# Reshaping a minibinder against a Pseudomonas NUDIX hydrolase

Our starting design was a 70-residue minibinder that laid its second helix across strands and a neighbouring helix of its target, a NUDIX hydrolase from Pseudomonas. All structures and outcomes here were computed, so they are plausible predictions that no measurement has confirmed.

Target sequence: MKLRATVICKRDGQVLYVRKPKSRWALPGGKIESGETPVQAAVRELSEETGLVNLDLLYLAAYEKDEVTHYVFMTQVPSSIEPSPQNEISACKWLASKNLGDLKASSATKTIVKSYALQG

Starting binder: MSAREEFDRLEKKAVALYFKAEAKGDEAVAKEVMTVRTKVFELVHSNDPKAPEALRDFADFLERMERKLQ

This is the structural model for those sequences.
């Protein structure tokens, strides 16, 4: 069983996506490393991929598919701070949930957003 | 019953209360329920020795929130 932390960042009805060069868009996140809790991994990955720090993360759900467990978190991003691509990430973008069908992303990413980002 | 099993049991009640608070427009209670739930989740998944006490406190908290949402 692989464990991942995945973060839905919301702002003004939009969700933040990241991508590596030549890759599909994904939610910020990654593997939970040895010695980390899911929350710690979520905080680390968000910072490493987008530079976003000091945000309150709320645990939403565990989403399981294909022997991967995603611990899904949500945060609200104030308009006063901007995410920026960090490290291996080549681009960040905000996309309204209604436009998700046009996004080149994995089925897991699309399912997670449909299941949890439309709430509240 | 393990701490994770007890958390999973209480989580169902917490999620139900979250949606009840949202339906009533009580954003403060909805946020508080999810915030407390996240803190207990962290203690349980870190195997913190305080997790059993936190789970008891979580159960009491949920009962208080349920009464508040009447």
């Amino acid at each position: 069983m692989k464990l991942r932390a995945t973060v839905i960042c919301k702002r003004d009805g939009q969700v933040l996506y990241v991508r590596k060069p030549k890759s599909r868009w994904a939610l910020p996140g990654g593997k939970i490393e040895s010695g980390e809790t899911p929350v710690q991994a979520a905080v680390r990955e968000l910072s490493e991929e987008t530079g976003l720090v000091n945000l309150d993360l709320l645990y939403l759900a565990a989403y399981e598919k294909d022997e991967v467990t995603h611990y899904v978190f949500m945060t609200q991003v104030p308009s006063s701070i901007e995410p920026s691509p960090q490290n291996e990430i080549s681009a960040c973008k905000w996309l309204a949930s209604k436009n998700l069908g046009d996004l080149k992303a994995s089925s897991a990413t699309k399912t997670i957003v449909k299941s949890y980002a439309l709430q509240g | 019953m393990s701490a994770r099993e007890e958390f999973d049991r209480l989580e169902k009640k917490a999620v139900a209360l979250y949606f009840k608070a949202e339906a009533k427009g009580d954003e403060a209670v909805a946020k508080e329920v999810m915030t407390v739930r996240t803190k207990v989740f962290e203690l349980v998944h870190s195997n913190d020795p305080k997790a059993p006490e936190a789970l008891r406190d979580f159960a009491d908290f949920l009962e208080r929130m349920e009464r508040k949402l009447q």

The binder's Arg37 and Thr38 hydrogen-bonded to the backbone of a target strand. Its Phe41 rested among the target's Pro38, Val39, Tyr59, Tyr71 and Phe73, with its Glu42 and His45 alongside. Each step mutated the best binder so far, called the reference.

## 1. Position 38

The first mutation was threonine 38 to leucine. The threonine lay against target Leu58 and Tyr59, hydrogen-bonding to the latter's backbone. Predicted affinity fell sharply, and the variant could not be placed reliably. Leucine, larger and lacking a hydroxyl, probably could neither fit there nor satisfy that backbone.

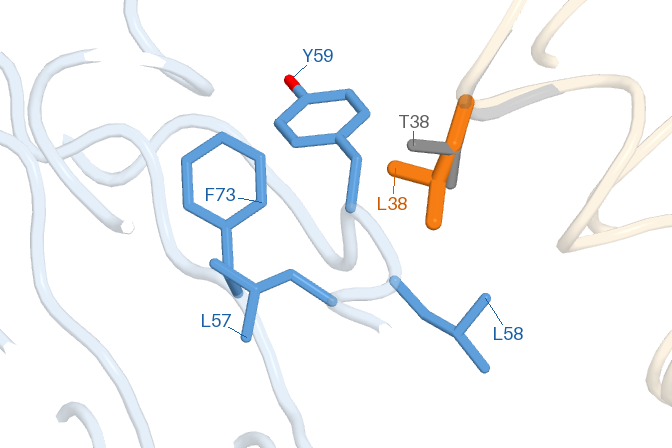
Threonine 38 (gray) to leucine (orange), overlaid on the earlier pose, with target Leu57, Leu58, Tyr59 and Phe73 in blue. Each close-up shows one of several predicted models, with close polar atoms joined by dashes; the text follows the consensus of the predictions, so the two can differ.

## 2. Position 19

Next came phenylalanine 19 to tyrosine, in the first helix, where the ring only grazed target Gln119. The predicted effect was strongly negative. No dependable pose emerged, which so faint a contact did not explain.

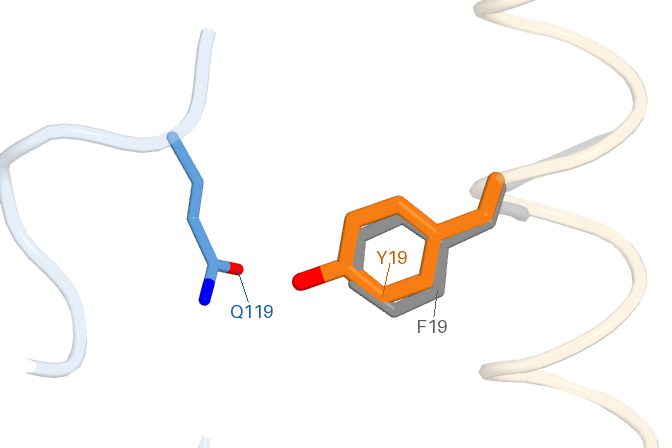
Phenylalanine 19 to tyrosine, overlaid on the earlier pose, with target Gln119.

## 3. Position 46

Serine 46 to alanine removed a second-helix hydroxyl from a residue that brushed target Thr37. This was predicted to be advantageous and became the reference. Alanine brushed the same residue, so the benefit may have come from its greater preference for helices.

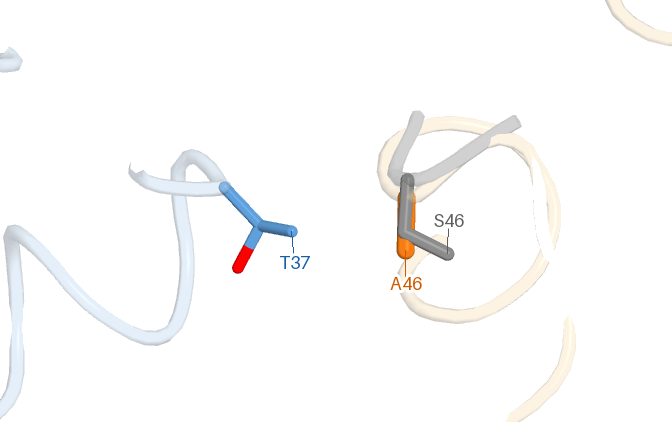
Serine 46 to alanine, beside target Thr37.

## 4. Position 22

Glutamate 22 to leucine altered a first-helix residue with no lasting target contact. The variant was a far poorer predicted binder, with no trustworthy placement. Perhaps the charge mattered to the binder's own fold.

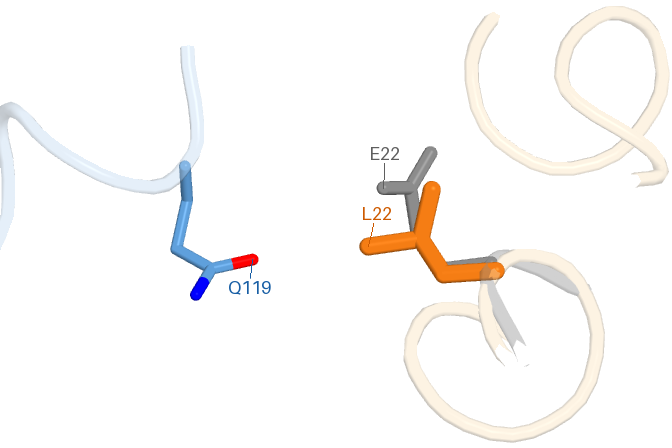
Glutamate 22 to leucine, overlaid on the earlier pose, with target Gln119.

## 5. Position 35

Threonine 35 to arginine changed a second-helix residue that skimmed target Leu58. The modelled interaction got much weaker, and the pose became uncertain. A long, charged side chain may have been a poor neighbour for that hydrophobic spot.

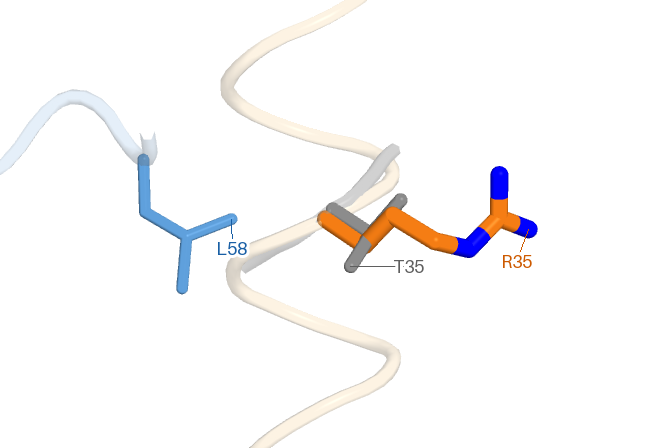
Threonine 35 to arginine, near target Leu58.

## 6. Position 42

Then came glutamate 42 to asparagine. The glutamate, initially also hydrogen-bonded to target Thr37, by now leaned only on target Val39. Predicted affinity rose, and the mutation was kept. Asparagine held that contact, while binder Met34 settled against target Leu58 and binder Phe41 left target Val39. A shorter, neutral side chain plausibly sat more comfortably beside the nonpolar valine.

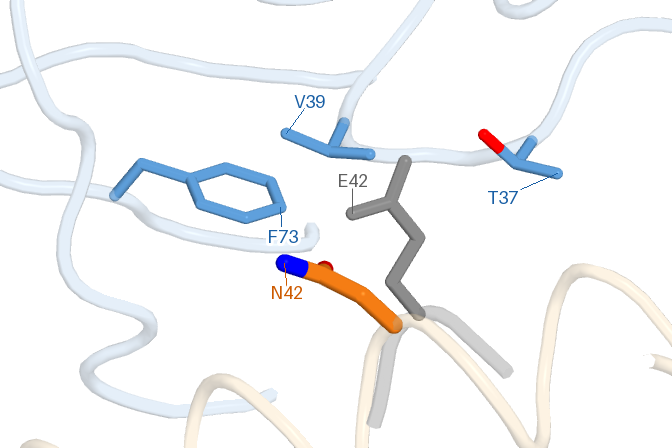
Glutamate 42 to asparagine, with target Thr37, Val39 and Phe73.

## 7. Positions 15 and 38

This step paired valine 15 to leucine with threonine 38 to serine. The valine, in the first helix, had no consistent target partner; the threonine still met target Leu58 and Tyr59. The modelled interaction got much stronger, and both mutations were carried forward.

Serine preserved those contacts and the backbone hydrogen bond, binder Leu15 found no regular partner, and binder Met34 eased off target Leu58. A smaller hydroxyl-bearing residue may have fitted better, or leucine may have steadied the helix; neither was tested alone.

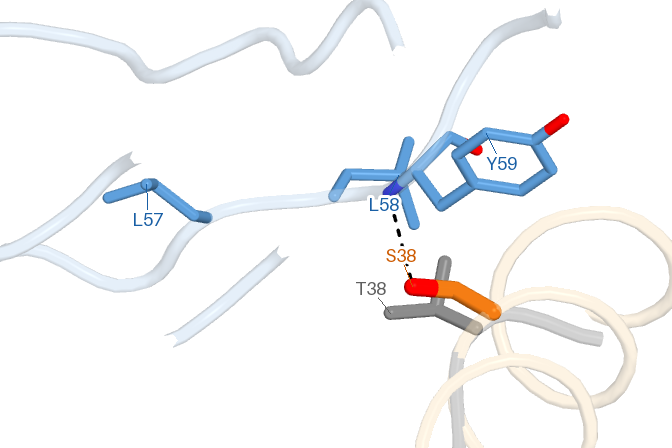
Threonine 38 to serine, with target Leu57, Leu58 and Tyr59.

## 8. Position 34

Methionine 34 to leucine replaced a second-helix residue lightly touching target Leu58, Tyr59 and Leu60. It was predicted to be severely damaging. Leucine grazed only target Leu58, and binder Arg37 lost its hydrogen bond to the backbone of target Tyr59. Methionine's flexible, unbranched chain probably followed the strand better.

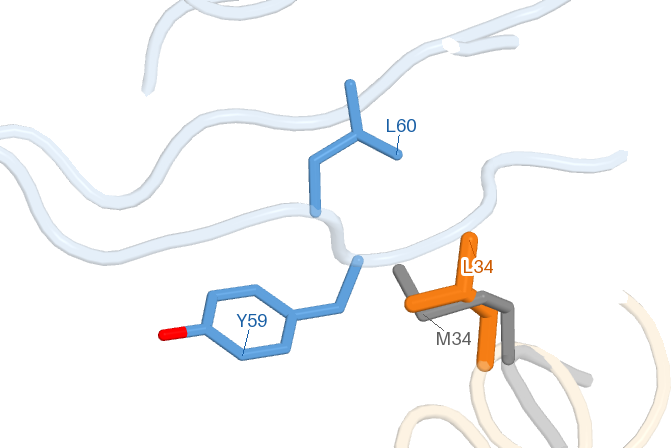
Methionine 34 to leucine, with target Tyr59 and Leu60.

## 9. Positions 36 and 45

Valine 36 to threonine came with histidine 45 to arginine, both in the second helix. The valine made no persistent target contact; the histidine rested on target Pro38 and Tyr71. Predicted affinity dropped steeply, leaving no convincing pose. Losing the ring contacts or introducing threonine's polarity could each have contributed.

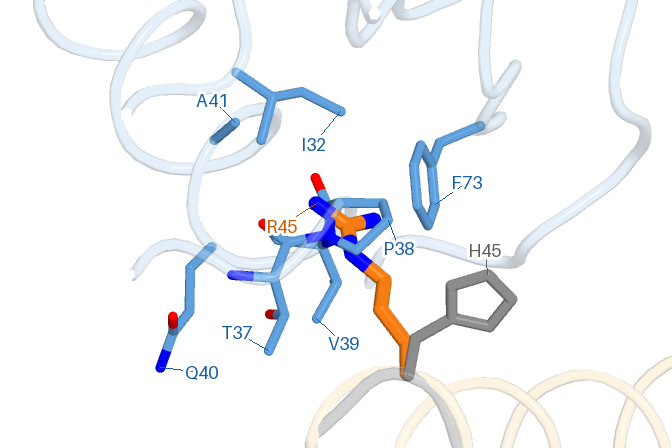
Histidine 45 to arginine, overlaid on the earlier pose, with target residues including Thr37, Pro38, Val39 and Phe73.

## 10. Position 42

Asparagine 42 to glutamate restored the original residue where asparagine met target Val39. The predicted effect was heavily negative. Glutamate touched the same valine, suggesting that charge or length made the difference, consistent with step 6.

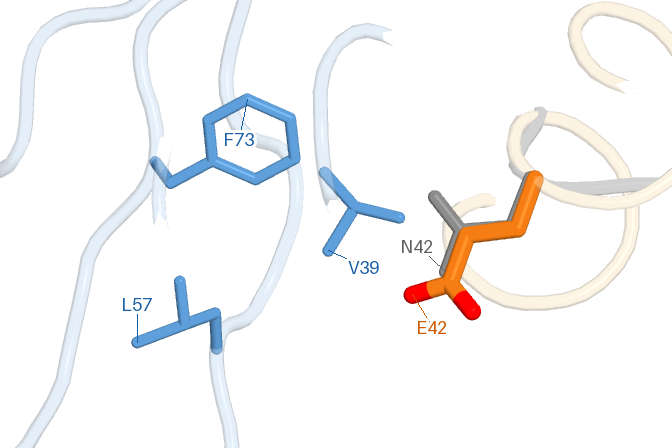
Asparagine 42 to glutamate, with target Val39, Leu57 and Phe73.

## 11. Positions 37 and 41

Here arginine 37 to leucine accompanied phenylalanine 41 to methionine. The arginine lay on target Tyr59 and hydrogen-bonded to the backbone there and at Leu60; the phenylalanine contacted target Pro38, Tyr59, Tyr71 and Phe73. This was a much poorer predicted binder, and its position was unresolved. Both a hydrogen-bond donor and an aromatic ring had gone, and either loss might have sufficed.

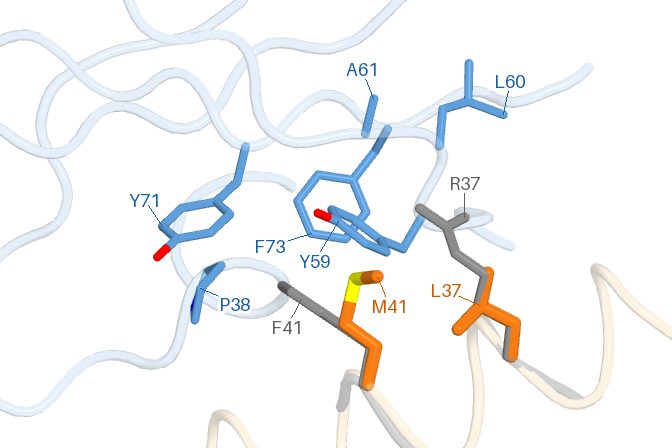
Arginine 37 to leucine and phenylalanine 41 to methionine, overlaid on the earlier pose, with target Pro38, Tyr59, Leu60, Tyr71 and Phe73.

## 12. Position 41

Phenylalanine 41 to isoleucine changed only the residue in that aromatic-rich target patch. The modelled interaction weakened greatly, with no reliable placement. Being hydrophobic was apparently insufficient: branched isoleucine probably could not span the patch as a flat ring did.

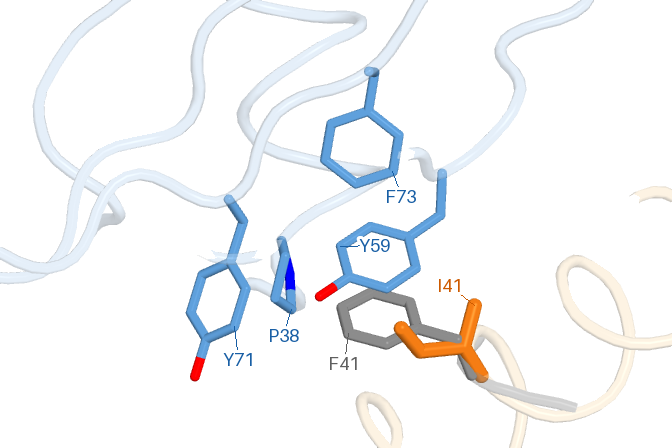
Phenylalanine 41 to isoleucine, overlaid on the earlier pose, with target Pro38, Tyr59, Tyr71 and Phe73.

## 13. Positions 11 and 37

Glutamate 11 to aspartate was combined with arginine 37 to lysine. The glutamate, in the first helix, grazed target Tyr59; the arginine held the target backbone at Tyr59 and Leu60. Predicted affinity rose, giving a new reference.

The binder shifted. Its Asp11 skimmed target Tyr59 and Leu60, while its Lys37 lay against target Leu60 and kept only that backbone bond. In its first helix, Phe7, Tyr18 and Phe19 now engaged target Tyr59, Leu60 and Tyr116, respectively, though binder Ser38 stopped pressing on target Tyr59. The broader footprint likely helped, but neither mutation could be credited alone.

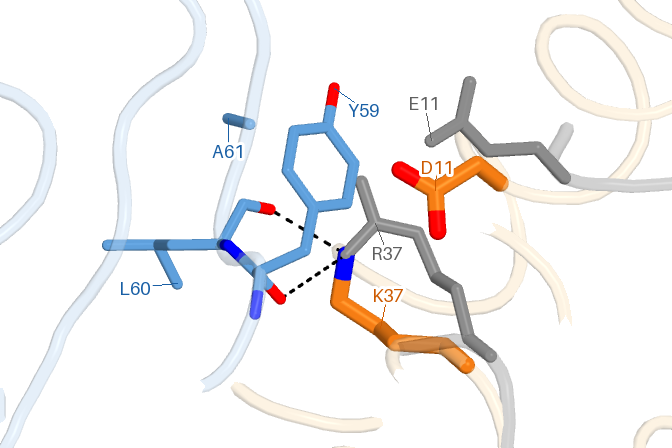
Glutamate 11 to aspartate and arginine 37 to lysine, with target Tyr59, Leu60 and Ala61.

## 14. Position 37

Lysine 37 to phenylalanine replaced the side chain that touched target Leu60 and bonded to its backbone. This was predicted to be highly damaging, and no credible pose remained. Like leucine earlier, phenylalanine offered no side-chain donor, which this strand seemed to require.

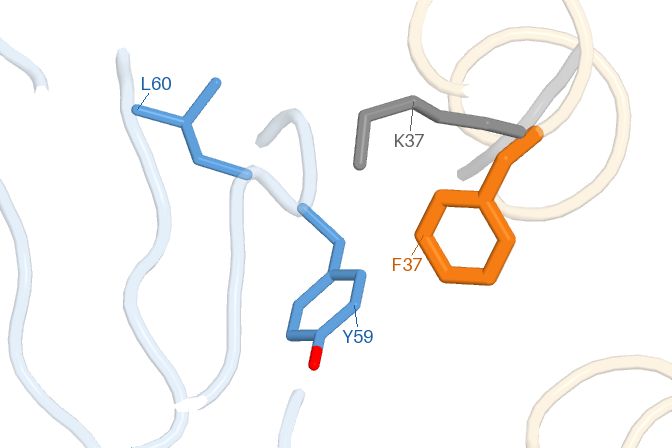
Lysine 37 to phenylalanine, with target Tyr59 and Leu60.

## 15. Positions 23 and 39

Alanine 23 to arginine and lysine 39 to arginine altered the first and second helices at sites without stable target contacts. The pair was predicted to be tolerated, with essentially no change, so the reference stayed. Neither arginine engaged the target, which probably explained the indifference.

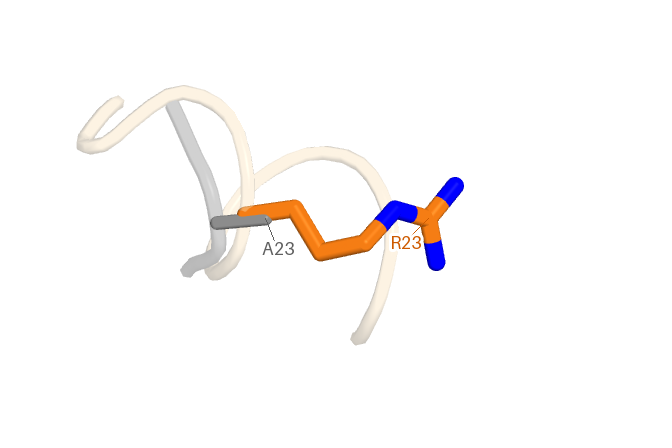
Alanine 23 to arginine, with no target residue near enough to draw.

## 16. Positions 11 and 46

Aspartate 11 to tryptophan came with alanine 46 to serine. The aspartate brushed target Tyr59 and Leu60, and the alanine target Thr37. Predicted affinity fell a long way, and the pose was indeterminate. Tryptophan may have crowded the interface, while serine undid step 3; their shares were unknown.

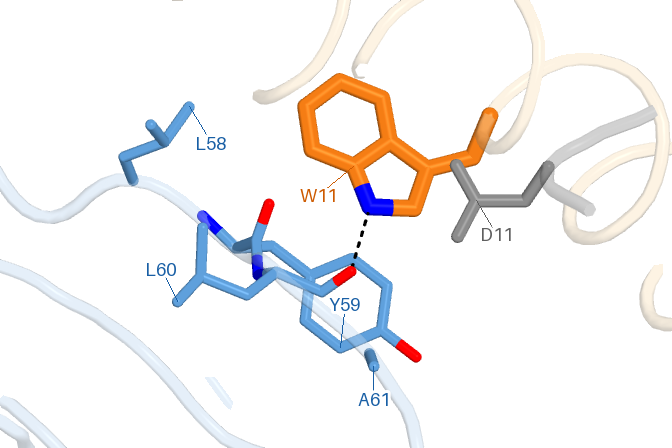
Aspartate 11 to tryptophan, with target Leu58, Tyr59, Leu60 and Ala61.

## 17. Positions 7 and 11

This step joined phenylalanine 7 to histidine with aspartate 11 to tryptophan. The phenylalanine rested on target Tyr59, which the aspartate grazed along with Leu60. The modelled interaction got far weaker. Neither new residue kept hold of the target, and binder Leu15 replaced binder Lys37 against the side of target Leu60. Together, the mutations probably unseated the first helix.

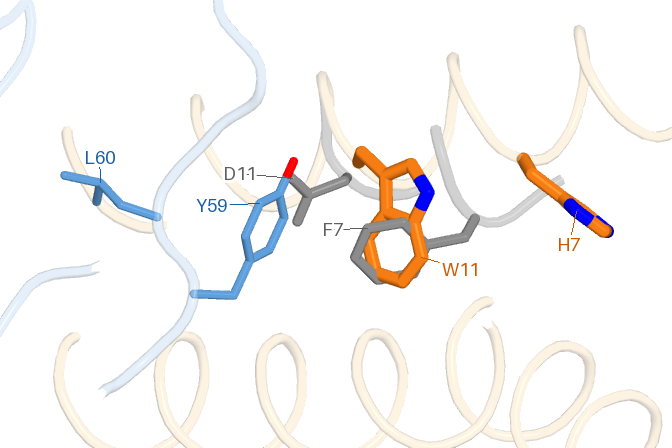
Phenylalanine 7 to histidine and aspartate 11 to tryptophan, with target Tyr59 and Leu60.

## 18. Positions 7 and 41

Phenylalanine 7 to methionine and phenylalanine 41 to methionine replaced rings that shared target Tyr59, the second also reaching target Pro38, Tyr71 and Phe73. The variant was a far poorer predicted binder.

Binder Met7 disengaged, binder Met41 retained only target Tyr59, and binder Tyr18 left target Leu60. New contacts, from binder Leu15 to target Tyr116 and from binder Ser38 and His45 to target Tyr59, did not compensate. Flexible chains presumably matched this aromatic surface less well, at one position or both.

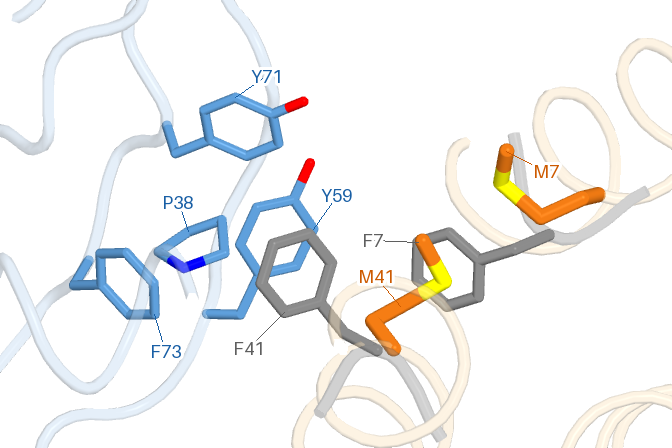
Phenylalanines 7 and 41 to methionine, with target Pro38, Tyr59, Tyr71 and Phe73.

## The resulting design and what the target favored

The best design came from step 13, a far better predicted binder than the start, with a confidently modelled interface. It carried the new residues Asp11, Leu15, Lys37, Ser38, Asn42 and Ala46.

Final binder: MSAREEFDRLDKKALALYFKAEAKGDEAVAKEVMTVKSKVFNLVHANDPKAPEALRDFADFLERMERKLQ

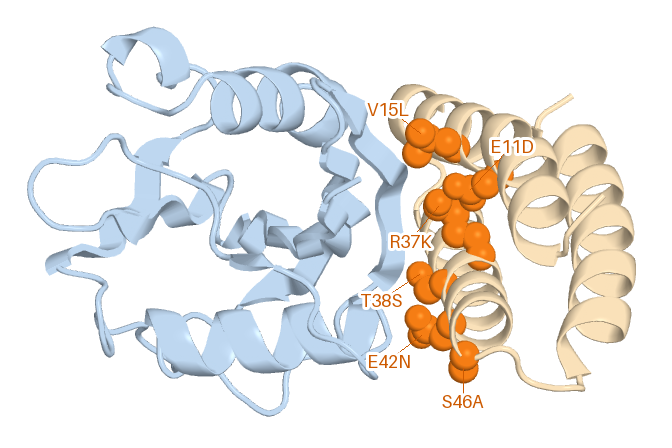
The final complex, with the target pale blue, the binder pale orange and side chains that differ from the start as orange spheres.

So what did this target want? Along its Leu58 to Leu60 strand, the predictions favored binder side chains that donated hydrogen bonds to backbone: lysine or arginine at 37 and a small hydroxyl-bearing residue at 38, supported by flexible Met34. On the neighbouring patch, they favored an aromatic ring at binder position 41 and neutral asparagine at 42, with histidine retained at 45 and alanine at 46. The binder's aromatic Phe7, Tyr18 and Phe19 widened the interface.

The predictions argued against hydrophobic replacements for the donors, branched chains at binder positions 34 and 41, and glutamate at 42. Tryptophan at 11 was suspect, though never tested alone. Even away from the centre of the starting interface, they favored avoiding tyrosine at 19, leucine at 22 and arginine at 35.